The target is the ribosomal silencing factor RsfS from Armatimonadota: MKKTGVITAEEKLRVIASAADSVKAEEMVALDLRDLTIIADYFFICTGKSSIQIRAIADKVEEKMEERGLRKLRVEGYQEATWILLDYGDVVAHIMAAEQRAFYDIESFWSAAPRISIERLLEGQHESQRRTRHQDTVE

The starting binder is an antibody Fv: VH: EVQLVESGGGLVQPGGSLRLSCAASGFTVYSYVMNWVRQAPGKGLEWVSWIRAGSDMTYYADSVKGRFTISRDNAKNSLSLQMNSLRDEDTAVYYCARIPTDGFLIKMDVWGQGTTVTVSS VL: DIQMTQSPSSVSASVGDRVTITCRASQGILKLLAWYQQKPGKAPKFLIYAASNLQSGVPSRFSGSGSGTDFTLTISSLQPEDFATYYCLQLSRKALTFGGGTKVEIK

Structure prediction before any mutation:
Amino acid sequence: MKKTGVITAEEKLRVIASAADSVKAEEMVALDLRDLTIIADYFFICTGKSSIQIRAIADKVEEKMEERGLRKLRVEGYQEATWILLDYGDVVAHIMAAEQRAFYDIESFWSAAPRISIERLLEGQHESQRRTRHQDTVE
Amino acid sequence: EVQLVESGGGLVQPGGSLRLSCAASGFTVYSYVMNWVRQAPGKGLEWVSWIRAGSDMTYYADSVKGRFTISRDNAKNSLSLQMNSLRDEDTAVYYCARIPTDGFLIKMDVWGQGTTVTVSS
Amino acid sequence: DIQMTQSPSSVSASVGDRVTITCRASQGILKLLAWYQQKPGKAPKFLIYAASNLQSGVPSRFSGSGSGTDFTLTISSLQPEDFATYYCLQLSRKALTFGGGTKVEIK
Repeated sequence: MKKTGVITAEEKLRVIASAADSVKAEEMVALDLRDLTIIADYFFICTGKSSIQIRAIADKVEEKMEERGLRKLRVEGYQEATWILLDYGDVVAHIMAAEQRAFYDIESFWSAAPRISIERLLEGQHESQRRTRHQDTVE
Repeated sequence: EVQLVESGGGLVQPGGSLRLSCAASGFTVYSYVMNWVRQAPGKGLEWVSWIRAGSDMTYYADSVKGRFTISRDNAKNSLSLQMNSLRDEDTAVYYCARIPTDGFLIKMDVWGQGTTVTVSS
Repeated sequence: DIQMTQSPSSVSASVGDRVTITCRASQGILKLLAWYQQKPGKAPKFLIYAASNLQSGVPSRFSGSGSGTDFTLTISSLQPEDFATYYCLQLSRKALTFGGGTKVEIK
């Protein structure tokens, strides 16, 4: 039995970003907080167009994280779905309606945080999943 | 109600060991950044250690690195501080405190009442 | 580690006076600074988070300001119950640090 129980914070971030992208999340941002705060290594922030899409993004993130054996520590805002927070410890996902995102302005509060390229996160995740699936299928 | 209660303080000789406990109620310690903070008699507050929410990542003040170990017991919903190789300067009231992980409103919002450790020959 | 320089170390003031306490960080910490009040024999009481946000239940005569390296706690009209020691805390780095404290004494 292959025990890969320790998934890195960056791998969590890649899974979250890929899941959100697959449900057409908009304006995805990843913030590197490792040198700025003790509460998390990364924030992932994205926008959904409606409460239905915001819930769908959250559901997809949870689905993909559970496939890797990872459960959220907590969720907030799921019912109203104007701002859903998914807490995975070292990575926290914020799935927001545009109005709430502009009002709370998390990005300005963390303006000193380096941004991680979403394009690189998505490329790494696609390639990793493709290589894994290809290997399983050939066998 | 949200509450933190420290215990395990006492008198110990230099070089000795002591284990402090912090019992939490009204919230789950695993979901918060948990801290130990101490205050020597007549002195200011000094942060000692934290353990991160959702993981076993820990960090320590330089003054206690290698001697103290923070841990938590999720089944008992409690925080512990194992203190080894104790020194006179470790004499203090020890508090546990939590930090919420809601992301951008950083605060140590709930503190225990403290437990006293006296290191004396 | 970030050094937090808190001043003054003590102040004597009369009821009704405006009291100003400052903290300076050795490096920029954004707004990741909190203020605490501590009375003798008691655990610290949380007052202000993120430099300027007043915790629920804290009287409005308390206010905080600042960003980056320079921070201020102000008590606009000192009351008898405000006789205490005040601490700032930076939460921007892995090693957390408190200021040295300011003892506010009634004259």

The site spans a loop from Leu36 to Asp41, strands bearing Phe43, Leu73, Arg74, Trp83 and Val92, and a helical patch including Ile106, Phe109 and Trp110. Target residues have no prefix, while H: and L: mark the binder's heavy and light chains, each numbered sequentially. Every structure and effect on binding here comes from computation, not experiment.

## Round 1

Methionine goes in place of H:Ile99, which grazes Ile38 and Ile39, and valine in place of H:Ile106, which rests against Ile39. Is the predicted effect on affinity positive, negative or null?

Null, so neither is kept. H:Met99 meets Ile38 and H:Val106 meets Phe109 and Trp110, perhaps an even hydrophobic trade.

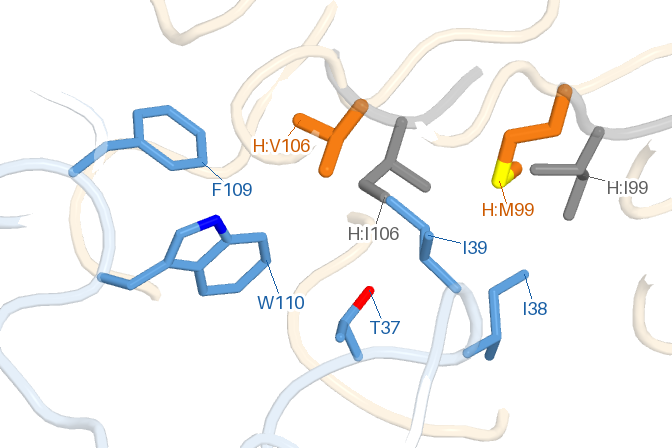
Methionine at H:99 and valine at H:106 (orange; old side chains gray) appear with target Ile38, Ile39, Phe109 and Trp110 (blue). Each close-up shows one of several predicted models, with close polar atoms joined by dashes; the text counts only contacts that most of the models share.

## Round 2

H:Arg52 hydrogen-bonds to Ile38's backbone, touches Ala40 and salt-bridges Asp41, while L:Leu91 skims the same loop. With lysine in place of H:Arg52 and valine in place of L:Leu91, which way does modelled binding move?

Downward, most likely. No reliable bound structure emerges, so contacts cannot explain the loss.

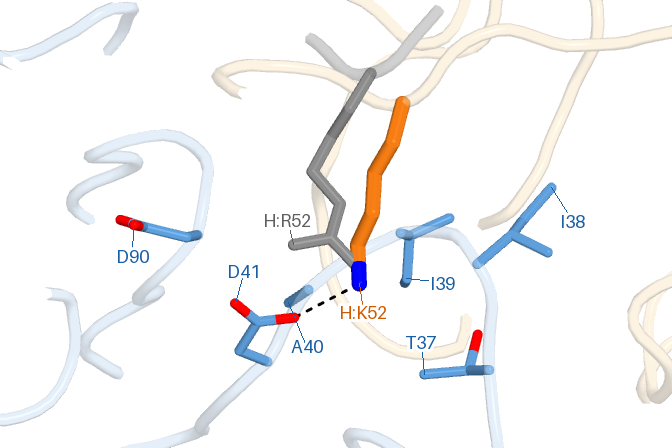
Lysine in place of H:Arg52 is shown with Ile38, Ala40 and Asp41.

## Round 3

Glycine goes in place of L:Leu30, which touches Leu36 and Ala112, and glutamate in place of L:Gln55, which has no stable contact. Is this worth synthesizing for tighter binding?

Probably not; predicted binding looks unchanged. Neither new residue holds a contact, suggesting the leucine contributes little in this design.

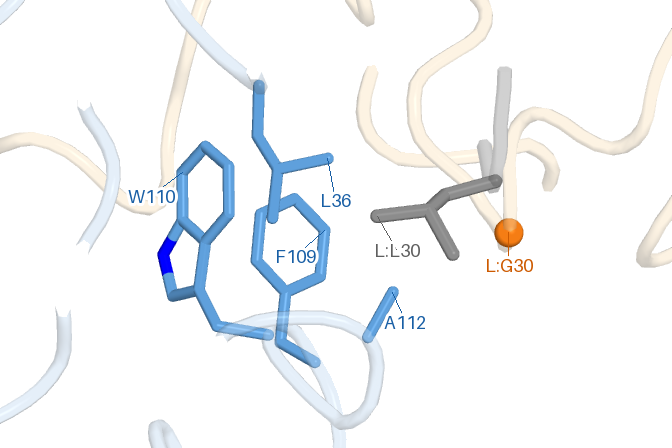
Glycine in place of L:Leu30 is shown with Leu36 and Ala112.

## Round 4

Tyrosine goes in place of L:Leu30, and aspartate in place of L:Leu32, which lies against Phe109 and Trp110. What is the computed effect on affinity?

Null. L:Tyr30 keeps the Leu36 and Ala112 contacts, while L:Asp32 only brushes the aromatic pair. New heavy-chain contacts with Arg74 and Phe43 may compensate.

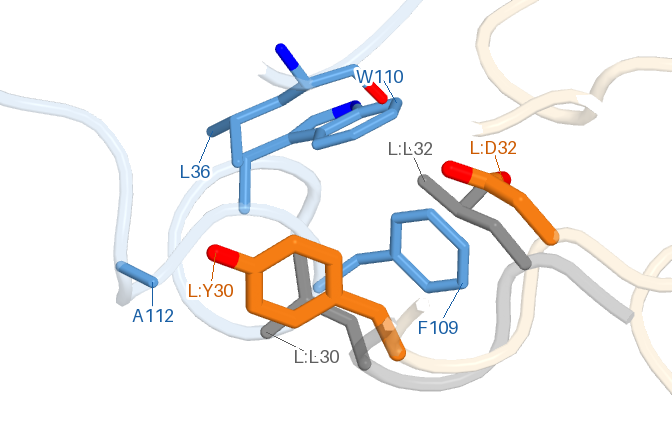
Tyrosine at L:30 and aspartate at L:32 appear with Leu36, Phe109, Trp110 and Ala112.

## Round 5

H:Phe104 nestles against Trp83, Ile106 and Phe109. With tryptophan in its place and tyrosine in place of L:Leu30, where does predicted binding go?

Probably nowhere, and the start remains the best design so far. Both residues keep their predecessors' partners, so extra bulk apparently adds little.

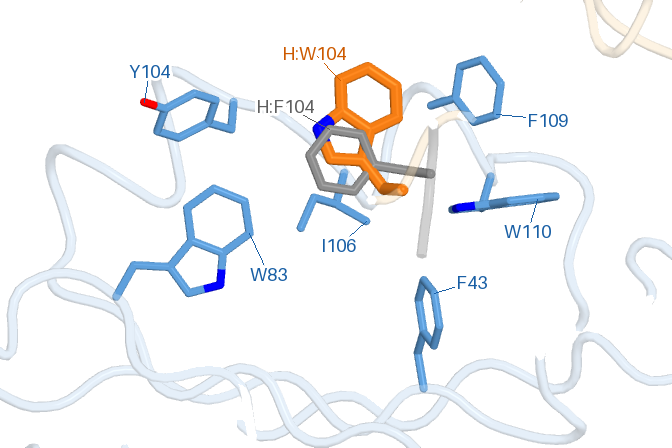
Tryptophan in place of H:Phe104 is shown with Trp83, Ile106 and Phe109.

## Round 6

Histidine goes in place of H:Phe104, and glycine in place of L:Arg93, which grazes Asp35, Leu36 and Ile38. Is this variant worth making?

Likely yes: predicted binding improves, and both changes carry forward. Of phenylalanine's partners, H:His104 retains only Trp83, and L:Gly93 just brushes Ile38. These contacts do not explain the gain.

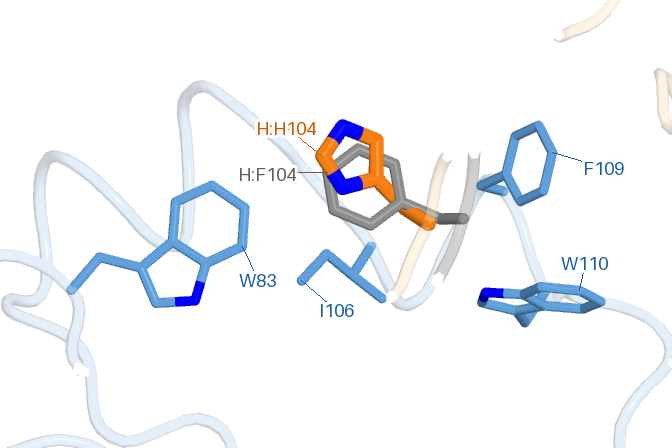
Histidine in place of H:Phe104 is shown with Trp83, Ile106, Phe109 and Trp110.

## Round 7

H:Asp102 salt-bridges Arg74 but sits near the like-charged Glu76, and H:Ile106 now touches Ile39 and Trp110. With valine in place of each, is the expected effect on affinity positive, negative or null?

Positive, and both are kept. H:Val102 has no lasting contact, H:Val106 retains Ile39, and H:His104 shifts from Trp83 to Phe43 and Phe109. Relief of repulsion from Glu76 may help, though neither change is tested alone.

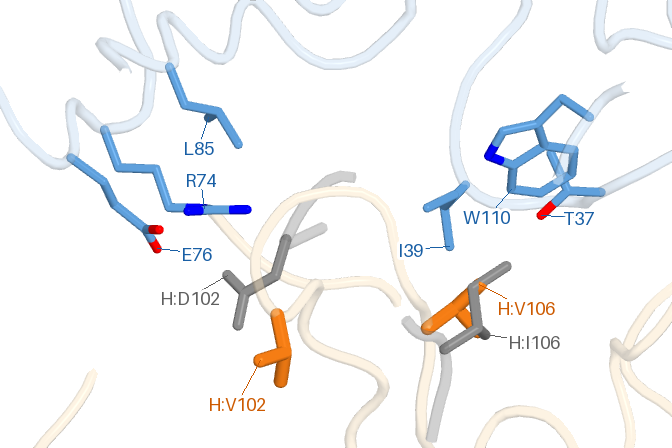
Valines at H:102 and H:106 appear with Ile39, Arg74, Glu76 and Trp110.

## Round 8

Aspartate goes in place of H:Met57, which lacks a stable contact, and leucine in place of H:Thr101, which touches Ile39 and hydrogen-bonds to Arg74. Which way does modelled binding move?

Sharply upward, making this the best design so far. H:Leu101 fits against Ile39, Phe43 and Val92 while its backbone bonds to Arg74. H:Ser31 gains a bond to Leu73's backbone, and H:Tyr32 meets Arg74. Since H:Asp57 holds no contact, filling the hydrophobic patch is the likelier, though unproven, cause.

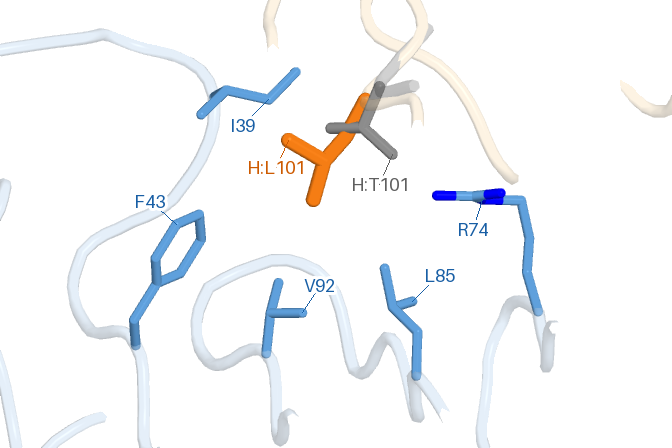
Leucine in place of H:Thr101 is shown with Ile39, Phe43, Arg74 and Val92.

## Round 9

Lysine goes in place of H:Arg52, still engaging Ile38, Ala40 and Asp41, and arginine in place of H:Ile99, beside Ile38 and Ile39. Does this merit synthesis?

No, it is predicted to bind far worse, and no dependable structure shows why. Both variants carrying this lysine lose ground, perhaps because it cannot match arginine's branched hydrogen bonding. A charge beside the isoleucines may add a further cost.

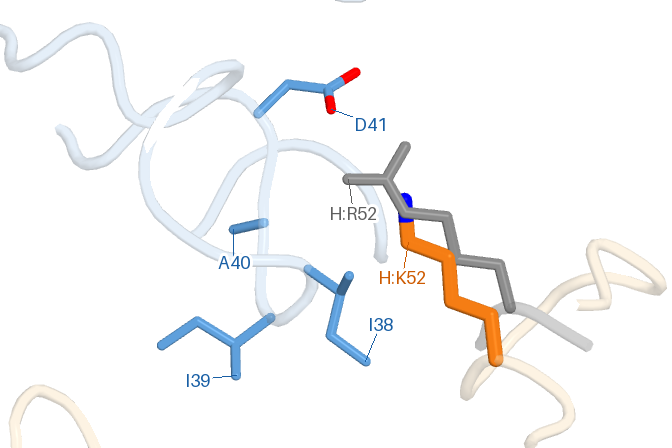
Lysine in place of H:Arg52 is shown with Ile38 through Asp41.

## Round 10

H:His104 now touches Ile106 and Phe109 and bonds through its backbone to Trp110, while L:Leu30 touches Leu36 and Trp110. With tyrosine in place of H:His104 and asparagine in place of L:Leu30, what is the predicted effect on affinity?

Strongly negative. H:Tyr104 reaches target Trp83, Tyr104, Ile106 and Phe109 but lacks the Trp110 bond, L:Asn30 meets Phe109, and H:Leu101 loses Phe43. The pair may shift the binder's seating.

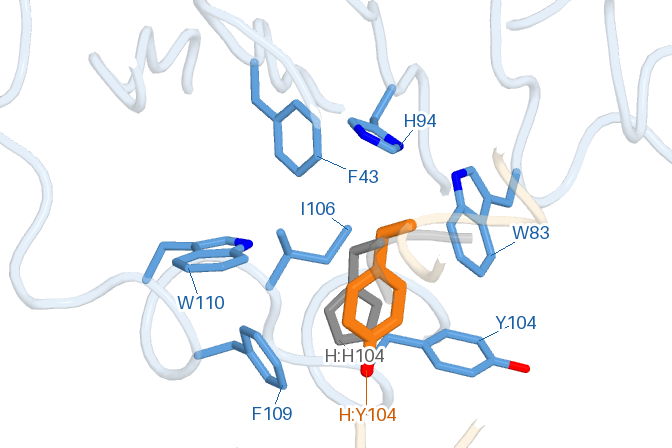
Tyrosine in place of H:His104 is shown with target Trp83, Tyr104, Ile106 and Phe109.

## Round 11

Arginine goes in place of H:Tyr32, which leans on Arg74, and methionine in place of L:Ser92, which hydrogen-bonds to Leu36's backbone. Where does computed binding head?

It probably stays flat, and neither is kept. H:Arg32 brings like charge near Arg74, a cost that L:Met92's packing against Leu36 may offset.

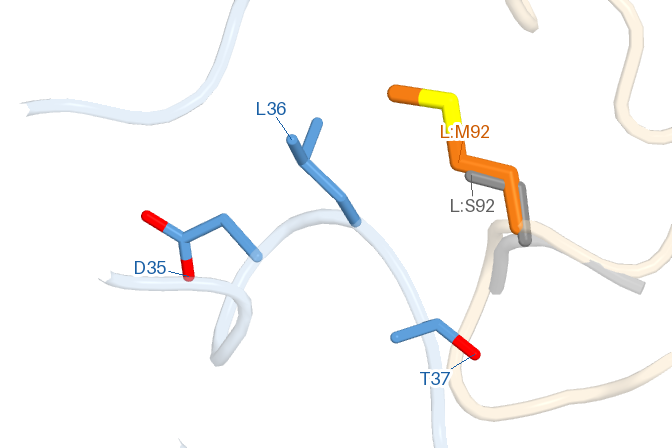
Methionine in place of L:Ser92 is shown with Asp35, Leu36 and Thr37.

## Round 12

Leucine goes in place of H:Gly54, which skims Leu73, and alanine in place of L:Gly93, which skims Ile38. Is this worth making for tighter binding?

No, predicted binding is far worse. L:Ala93 still only skims Ile38. H:Leu54 reaches Leu73 and Gly89, but H:Tyr30, H:Ser31 and H:Tyr32 lose contacts with Leu73 and Arg74, suggesting that added bulk displaces their loop.

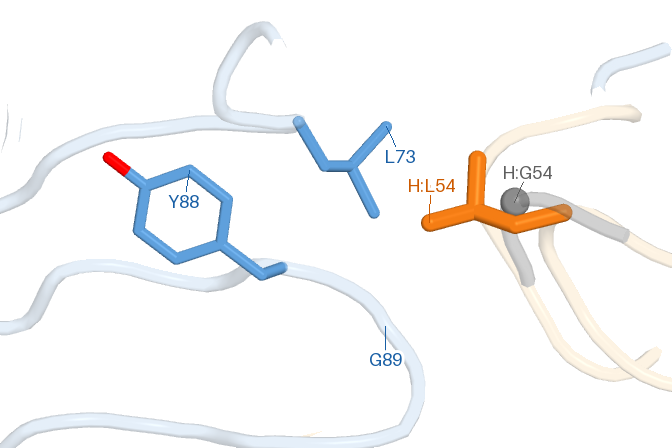
Leucine in place of H:Gly54 is shown with Leu73, Tyr88 and Gly89.

## Round 13

Arginine goes in place of H:Leu101, seated on Ile39, Phe43 and Val92, and leucine in place of H:Gly103, which grazes Glu76, Trp83, Leu85 and His94. Is the modelled effect on affinity positive, negative or null?

Negative, by a wide margin. H:Arg101 gains hydrogen bonds and a salt bridge to Asp87, but gives up the hydrophobic patch and approaches the positive Arg74. H:Leu103 meets Trp83 and Ile106, while H:His104 loses Ile106 and its Trp110 bond. The losses apparently outweigh the new contacts.

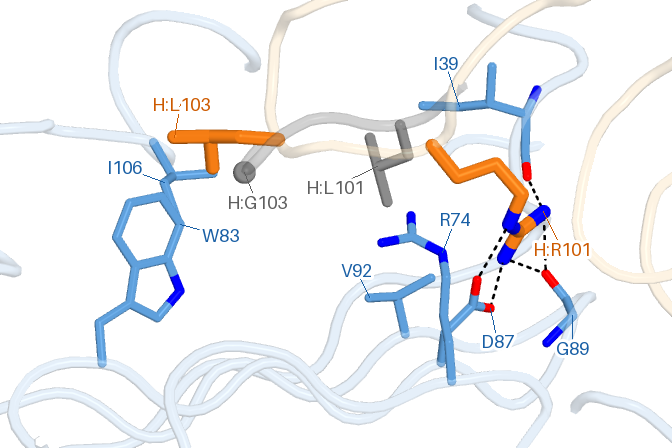
Arginine at H:101 and leucine at H:103 appear with Ile39, Arg74, Trp83, Asp87 and Ile106.

## Round 14

Glutamine goes in place of L:Leu30, against Leu36 and Trp110, and aspartate in place of L:Ser92, bonded to Leu36's backbone. Which way does predicted binding move?

Steeply downward. L:Gln30 touches Phe109 instead, L:Asp92 loses the bond, and the heavy chain sheds contacts with Phe43, Leu73 and Arg74. Added polarity beside hydrophobic Leu36 may unsettle the wider interface.

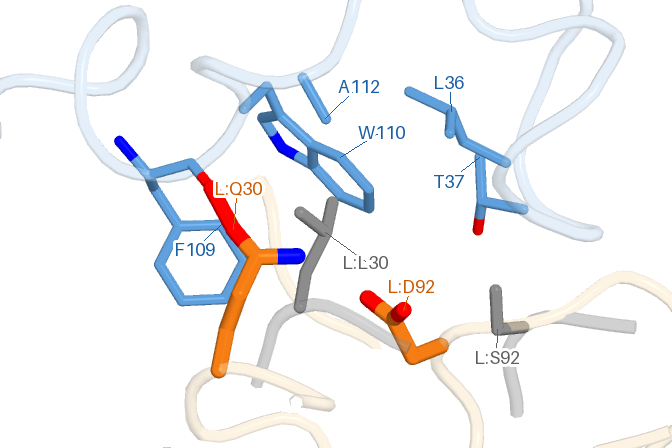
Glutamine at L:30 and aspartate at L:92 appear with Leu36, Thr37, Phe109 and Trp110.

## What the predictions favor

The best design overall comes from round 8 and is predicted to bind far better than the start: VH: EVQLVESGGGLVQPGGSLRLSCAASGFTVYSYVMNWVRQAPGKGLEWVSWIRAGSDDTYYADSVKGRFTISRDNAKNSLSLQMNSLRDEDTAVYYCARIPLVGHLVKMDVWGQGTTVTVSS VL: DIQMTQSPSSVSASVGDRVTITCRASQGILKLLAWYQQKPGKAPKFLIYAASNLQSGVPSRFSGSGSGTDFTLTISSLQPEDFATYYCLQLSGKALTFGGGTKVEIK

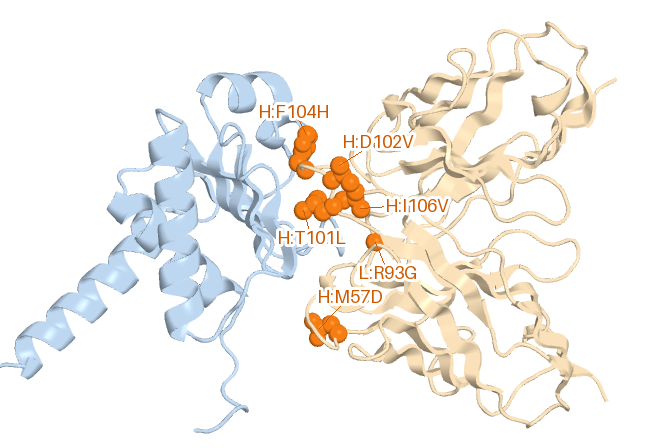
The final complex shows the target in pale blue and the binder in pale orange, with changed side chains as orange spheres.

This design carries H:Asp57, H:Leu101, H:Val102, H:His104, H:Val106 and L:Gly93. The changes come in pairs, so individual roles are inferred.

The predictions favor a hydrophobic side chain at H:101 against Ile39, Phe43 and Val92, arginine at H:52 for Ile38's backbone and Asp41, and compact histidine at H:104 beside the helical patch. Nonpolar residues surround these: H:Trp50 and L:Leu96 on Ile38, H:Val106 on Ile39 and Trp110, and H:Leu105 and L:Leu32 on Phe109. H:Tyr30 through H:Tyr32 cover Leu73 and Arg74.

The predictions argue against lysine at H:52, arginine at H:99 or H:101, and bulk in place of H:Gly54 or H:Gly103. L:30 tolerates glycine or tyrosine in the starting design, but later fares badly as asparagine paired with H:Tyr104 or as glutamine paired with L:Asp92. An extra contact seems a poor bargain when it unseats those already in place.